User: The target is the copper chaperone PCu(A)C from Pedobacter, possibly one domain of it.

Target sequence: MMKKFFLTVVFILTSGWAYSQQTKRTIDYQYFRNENSYYAYELFKNNDAEKNNQLMINFSVNVNYKKVDKIYIKSKDIEFKMKFKEREETVKTDNPEQKFFPIIFNGDDLVAMKLPCETQIIFKLDNGLQYTLPLNNCNIIEFMKKN

Starting minibinder: SAIEARLRPLEPELLFLIRFDRHMAADQGGVVHQRLRRKIRRPMRAVRRLRRENGLPPFEEVQ

Co-folded model of the target and the binder:
Amino acid sequence: MMKKFFLTVVFILTSGWAYSQQTKRTIDYQYFRNENSYYAYELFKNNDAEKNNQLMINFSVNVNYKKVDKIYIKSKDIEFKMKFKEREETVKTDNPEQKFFPIIFNGDDLVAMKLPCETQIIFKLDNGLQYTLPLNNCNIIEFMKKN
Amino acid sequence: SAIEARLRPLEPELLFLIRFDRHMAADQGGVVHQRLRRKIRRPMRAVRRLRRENGLPPFEEVQ
Repeated sequence: MMKKFFLTVVFILTSGWAYSQQTKRTIDYQYFRNENSYYAYELFKNNDAEKNNQLMINFSVNVNYKKVDKIYIKSKDIEFKMKFKEREETVKTDNPEQKFFPIIFNGDDLVAMKLPCETQIIFKLDNGLQYTLPLNNCNIIEFMKKN
Repeated sequence: SAIEARLRPLEPELLFLIRFDRHMAADQGGVVHQRLRRKIRRPMRAVRRLRRENGLPPFEEVQ
């Protein structure tokens, strides 16, 4: 019957949408500027069941660079080197003046540093420039406890 | 010139934030980041009004 066929097609289509939604949860974003540049990061978690403790960063700055070489977490006078990898994105970026750099790291490494709530993250680029932004460590720890 | 001096500090930053927002939304599987969108909305409106009131082309977002 034509009515049953249409109902089946609608059900299949709507079910497909439900399965493809909510793959990402944003924890925070930070944006800063100085005289020469605008820079930002987004911190988020992918709902991948195999890697529940992994966290992800999208970093961007409006200068020419190829990659982030090193990441440090800074509290007062102490810097901790963060272990990370470049991850694959599904996003196409066509603007060479505002490159995004996709990062994945283990959130347990951040917890193990036992830092205070108000810390900083430092992105050191391959072009010799570096950028510092706030990192709210307590919000991250709280997010990981709930998830 | 006076209008250009008002727009010059606003437009590059606004463009960066719009591009950042679009990238986050696309990389989030279509979920929009409302907090950043609210941060962009008022400056965007101000820039568009200044351009319109002074006979300038509309503010162009990079596609």

Expert: All structures and binding effects here are computed estimates that experiments would have to confirm.

User: What does R19P+H23R+H33Y do to the binder?

Expert: The modelled interaction gets weaker, so the start remains the baseline. The pose shifts, and Arg23 trades histidine's hydrogen bond to target Glu89 for a salt bridge to target Glu42. Tyr33 loses the packing on target Thr26 and Tyr29, while Pro19 may strain the first helix.

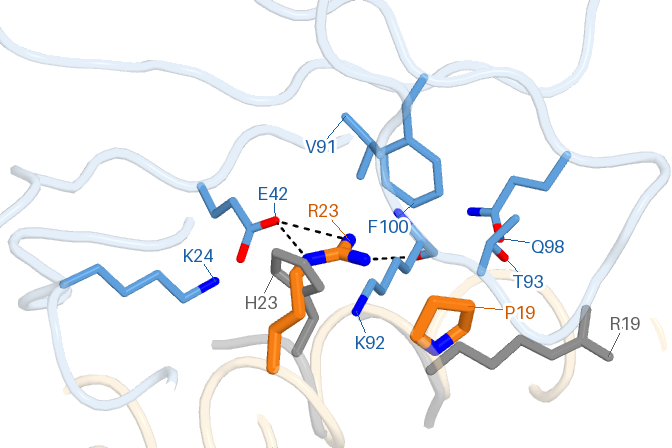
H23R and R19P near target Glu42 and Phe100, with the old binder laid onto the new pose, old side chains gray, new ones orange and target residues blue. Here and below, any dashes link polar atoms that lie close in one sampled model; some don't hold up in repeat predictions, and the text doesn't count them.

User: And L15F+L17I+A26I+R35G?

Expert: This mutant is far inferior by the score, with no reliable pose. Binder Leu17 rests on target Tyr31 in the baseline, and Arg35 pairs with target Asp28. Glycine cannot keep that salt bridge and may loosen the second helix.

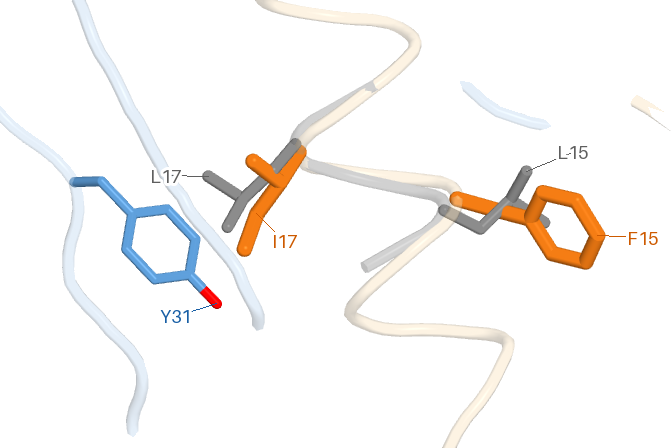
L17I and L15F, shown with target Tyr31.

User: How about E13S+M24F+Q28R?

Expert: The modelled interaction becomes much weaker, and placement is uncertain. Serine lacks the charge and reach that let binder Glu13 engage target Arg33 and Tyr31. Arg28 also puts a positive charge where glutamine lay against target Lys24, another possible cost.

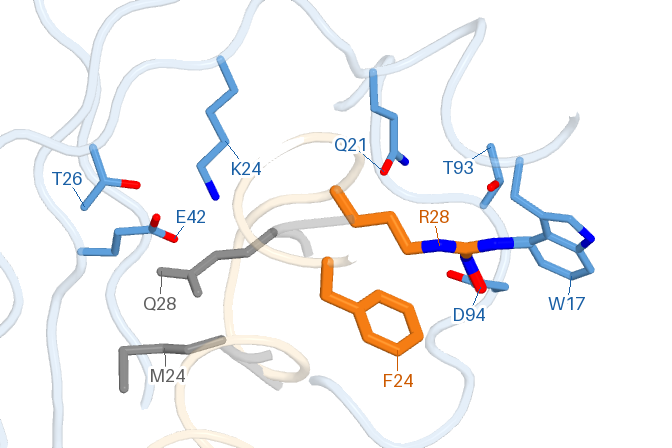
Q28R and M24F with target Lys24, Thr26 and Glu42.

User: What happens with P9F+R19A+L36A?

Expert: It is superior by the score and becomes the baseline. Phe9 packs against target Arg33 and adds a backbone hydrogen bond, where proline had no lasting contact. Ala19 only grazes target Asn95 and Gln98, on which arginine rested, while Ala36 still meets target Tyr29. Binder Arg22 also gains a salt bridge to target Asp94. The extra packing plausibly helps, but no replacement is isolated.

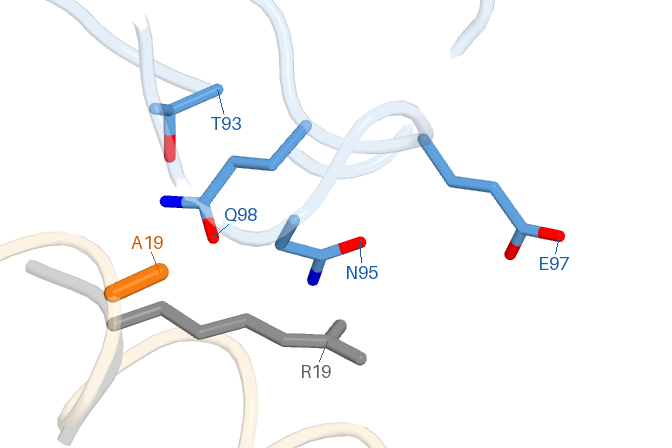
R19A beside target Thr93, Asn95 and Gln98.

User: What about E13A+F16Y+A19L?

Expert: The score marks it far inferior, and no dependable pose emerges. Alanine removes the charge that pairs with target Arg33. Binder Phe16 nestles among target Tyr31, Tyr38, Ala40 and Val61, where an added hydroxyl may fit poorly.

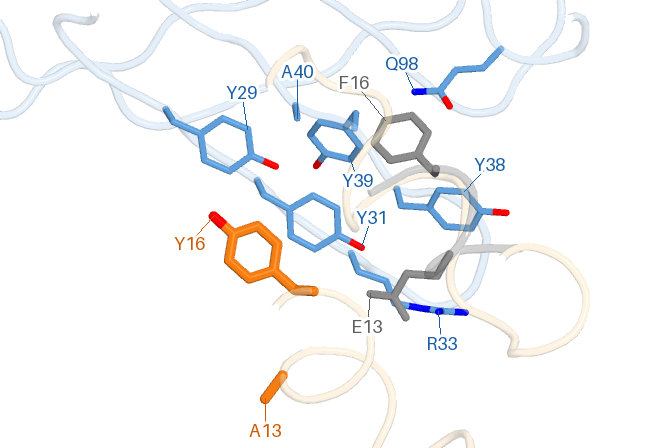
F16Y and E13A laid onto the earlier pose, with target Tyr31, Arg33 and Tyr38.

User: How does F9N+R22M+A26L fare?

Expert: Much weaker is the modelled result, with the binder's position unresolved. Asparagine offers target Arg33 less surface than Phe9 does, and neutral methionine cannot maintain the salt bridge to target Asp94. Either could matter.

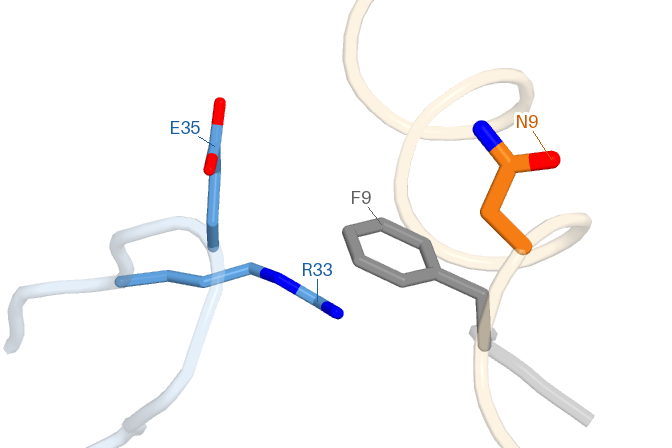
F9N laid onto the earlier pose, near target Arg33 and Glu35.

User: And F9Y+M24K+D27Q+Q28G?

Expert: This one is far inferior by the score and has no convincing pose. Tyr9 keeps a ring, but Lys24 brings charge where methionine lay on target Tyr29. Gln27 gives up the charge that pairs with target Arg87, and Gly28 has no side chain to offer target Asn46.

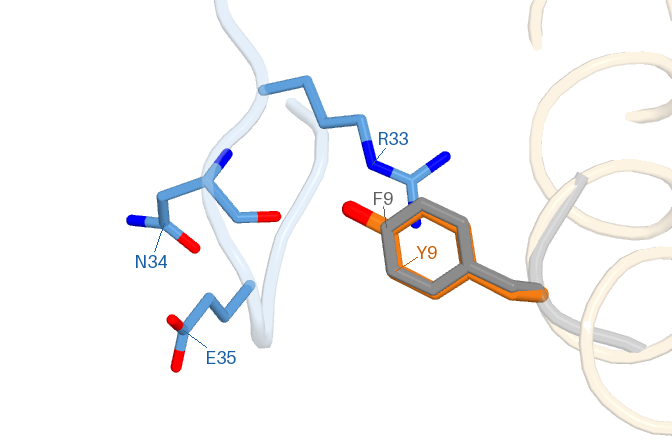
F9Y laid onto the earlier pose, beside target Arg33, Asn34 and Glu35.

User: What comes of L15I+F16L+A36V+K39G?

Expert: The modelled interaction weakens sharply, leaving no trustworthy pose. Leucine may fill the target's aromatic site less well than binder Phe16. Gly39 removes a side chain that rests on target Tyr31, and glycine, valine and isoleucine all favor helices less than the residues they replace.

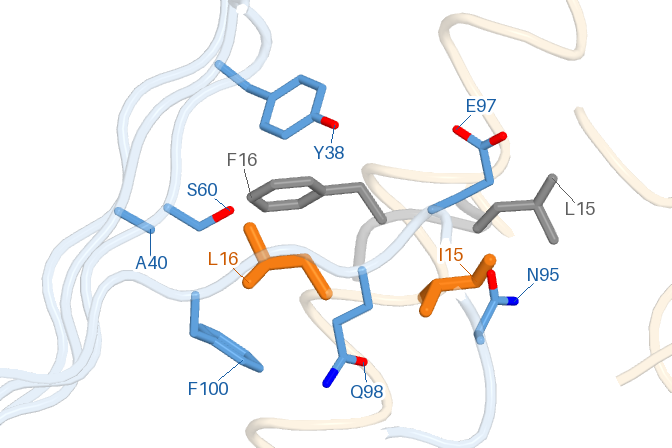
F16L and L15I with target Tyr38, Ala40 and Gln98.

User: What does F16W+M24S+G29N give?

Expert: A far inferior mutant by the score. The pose shifts, and Trp16 retains most of phenylalanine's partners but loses target Val61. Ser24 still meets target Tyr29 and Glu42, without the backbone hydrogen bond to target Lys24. Asn29 makes only glancing contact. These modest changes do not fully explain the drop.

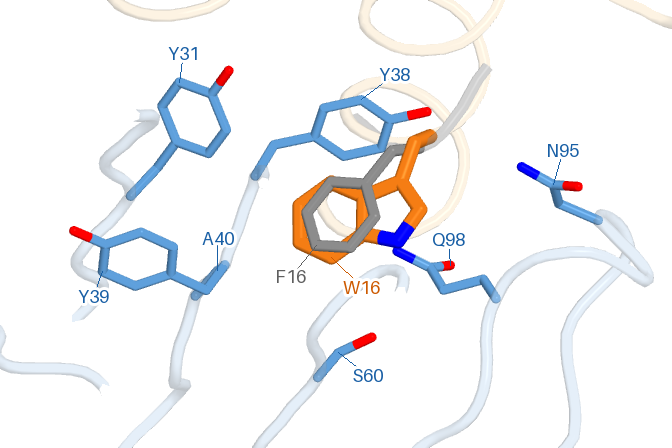
F16W among target Tyr31, Tyr38, Ala40 and Gln98.

User: How about E13L+F16Y+A19Q?

Expert: The modelled interaction is much weaker, with no settled placement. Leucine could supply packing, but neither Glu13's salt bridge to target Arg33 nor its hydrogen bond to target Tyr31. Tyrosine again occupies binder position 16, so the effects cannot be separated.

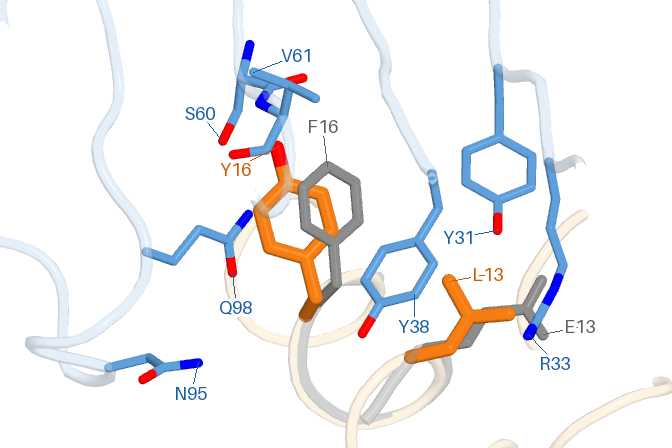
F16Y and E13L laid onto the earlier pose, with target Tyr31, Arg33 and Tyr38.

User: And F16L+L17K+D27I?

Expert: By the score it is far inferior, and its pose is unreliable. Besides losing the Phe16 ring, the binder puts a charged residue where Leu17 meets target Tyr31. Ile27 cannot reproduce aspartate's polar links to target Asn58 and Arg87.

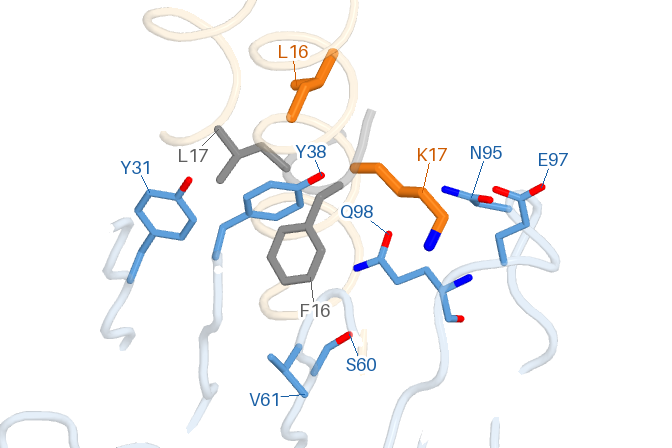
F16L and L17K laid onto the earlier pose, with target Tyr31, Tyr38 and Val61.

User: What happens with L15F+H23V+G29N?

Expert: The modelled interaction gets far weaker, and no firm pose appears. Binder Leu15 and Gly29 hardly reach the target, whereas His23 lies against target Asn58, Val91 and Phe100. Valine may be too short to do likewise.

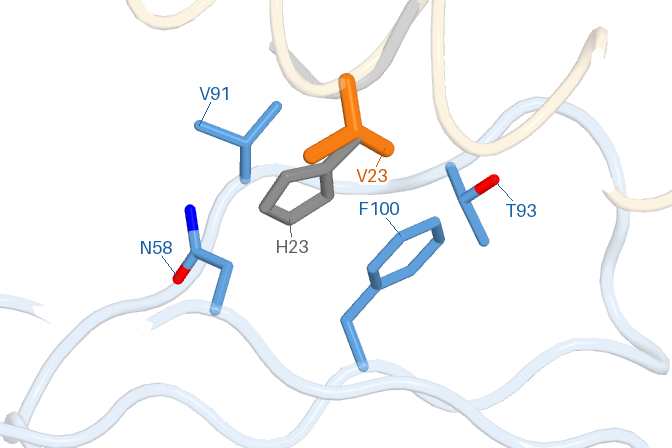
H23V laid onto the earlier pose, near target Asn58, Val91 and Phe100.

User: What about F16Y+M24Y+A26I+Q28F?

Expert: It comes out far inferior by the score, without a credible pose. All four replacements add bulk at contact positions, so crowding is possible. Phenylalanine also cannot make a side-chain hydrogen bond where binder Gln28 meets target Asn46.

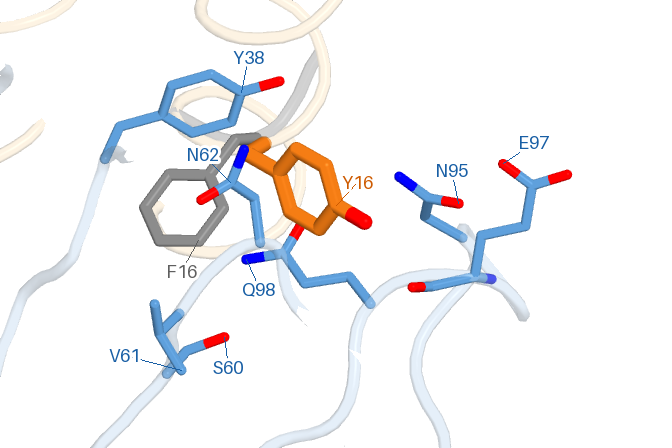
F16Y laid onto the earlier pose, with target Tyr38, Ser60 and Val61.

User: How does F16Y+H23E+D27N+A36L do?

Expert: Its modelled interaction is much weaker and its placement doubtful. Glu23 could be repelled by target Glu42, and Asn27 forfeits the salt bridge to target Arg87. Leu36 merely restores the starting residue, while Tyr16 is again a suspect.

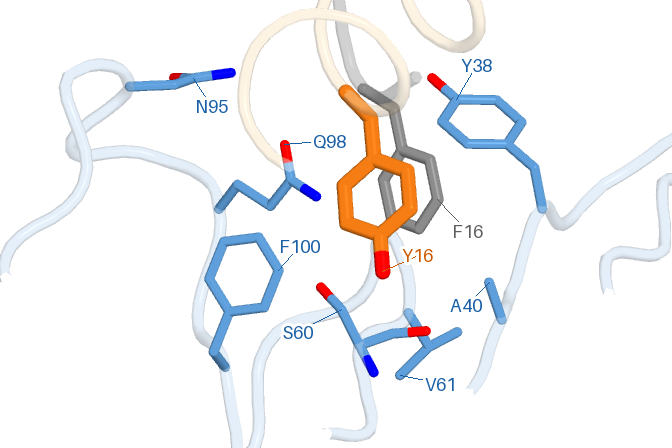
F16Y laid onto the earlier pose, with target Tyr38, Ala40 and Gln98.

User: And P12G+D21K+H23R+M24L?

Expert: The modelled interaction gets stronger, making this the baseline. Arg23 keeps histidine's packing on target Val91 and Phe100, adding a salt bridge to target Glu42 and a hydrogen bond to the backbone of target Lys92, despite lying near positive target Lys24. Leu24 retains target Tyr29 and exchanges target Glu42 and Lys24 for Thr26. Gly12 and Lys21 make little or no contact. H23R also appears in the weaker first mutant, so its companions or background evidently matter.

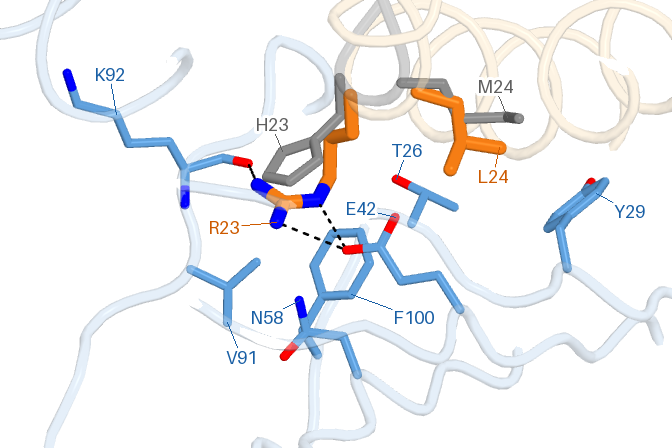
H23R and M24L with target Thr26, Tyr29, Glu42 and Phe100, the old binder laid onto the new pose.

User: What does A19N+F20I+L24M+V32A do?

Expert: It is far inferior by the score. Ile20 keeps target Tyr29 and Glu42 but loses the ring's packing on target Ala40, Tyr41, Ser60 and Phe100. Ala32 only brushes target Thr26, Asp28 and Tyr29, which valine covered. Asn19 stays peripheral and Met24 regains target Glu42, so the two smaller side chains are the likelier causes.

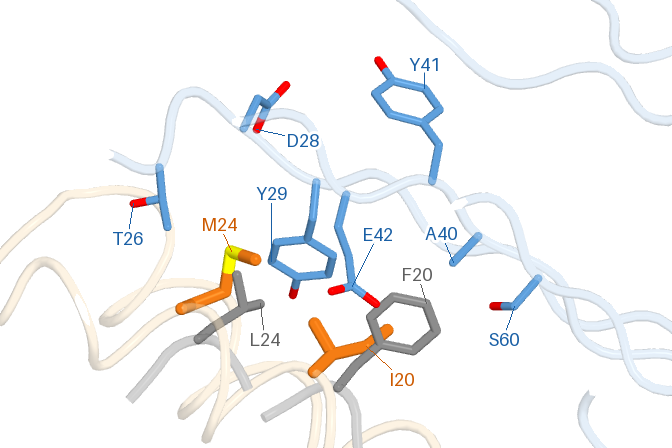
F20I and L24M with target Tyr29, Ala40, Glu42 and Ser60.

User: How about F9R+F16H+K39H?

Expert: The modelled interaction weakens greatly. Arg9 hydrogen-bonds to the backbone of target Glu35 but abandons phenylalanine's packing around target Arg33 and Tyr38. His16 bonds to target Ser60 yet loses target Tyr31, Tyr39, Ala40 and Val61. The new polar bonds and His39's packing on target Tyr31 apparently fail to compensate.

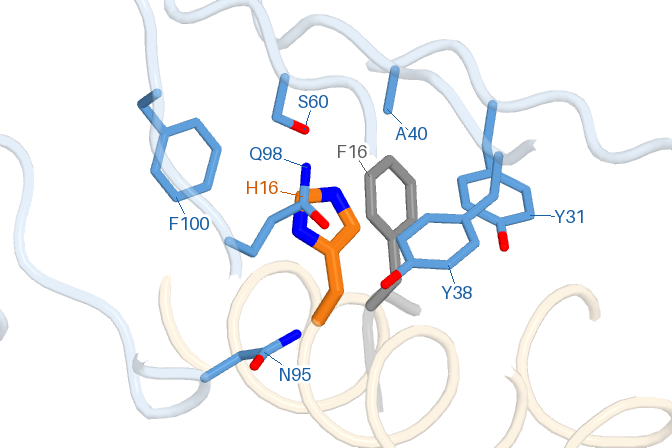
F16H among target Tyr31, Tyr38, Ser60 and Gln98.

User: Which design is best overall?

Expert: The one carrying P9F+R19A+L36A and P12G+D21K+H23R+M24L. It is far superior to the start by the score, with a confidently predicted interface.

Its sequence: SAIEARLRFLEGELLFLIAFKRRLAADQGGVVHQRARRKIRRPMRAVRRLRRENGLPPFEEVQ

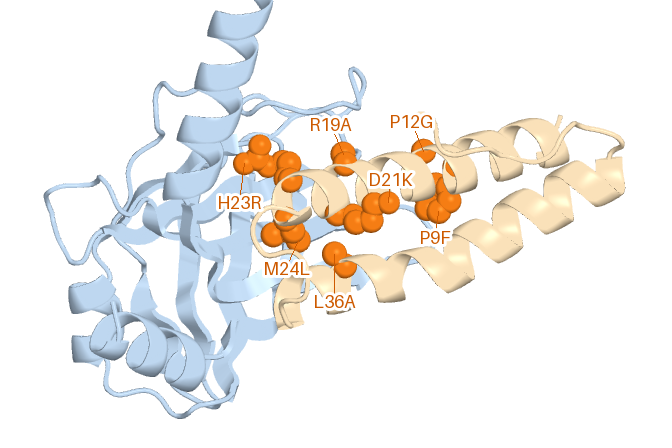
The whole final complex, with the target pale blue, the binder pale orange and side chains that differ from the start as orange spheres.

User: What does this target want from a binder?

Expert: The predictions favor a helix laying phenylalanines across the target's tyrosine-rich strands: Phe9 by target Arg33 and Tyr38, Phe16 among target Tyr31, Tyr38 and Val61, and Phe20 between target Tyr29 and Phe100. Binder Leu17, Leu24, Val32 and Ala36 add nonpolar packing on target Tyr29 or Tyr31. Complementary charges surround this core, with binder Glu13, Arg22, Arg23 and Arg35 meeting target Arg33, Asp94, Glu42 and Asp28, respectively.

They disfavor replacing Phe16, even with another aromatic, shrinking Phe20 or Val32, neutralizing Glu13, and putting proline mid-helix. Every mutant combines several replacements, so these preferences remain inferences.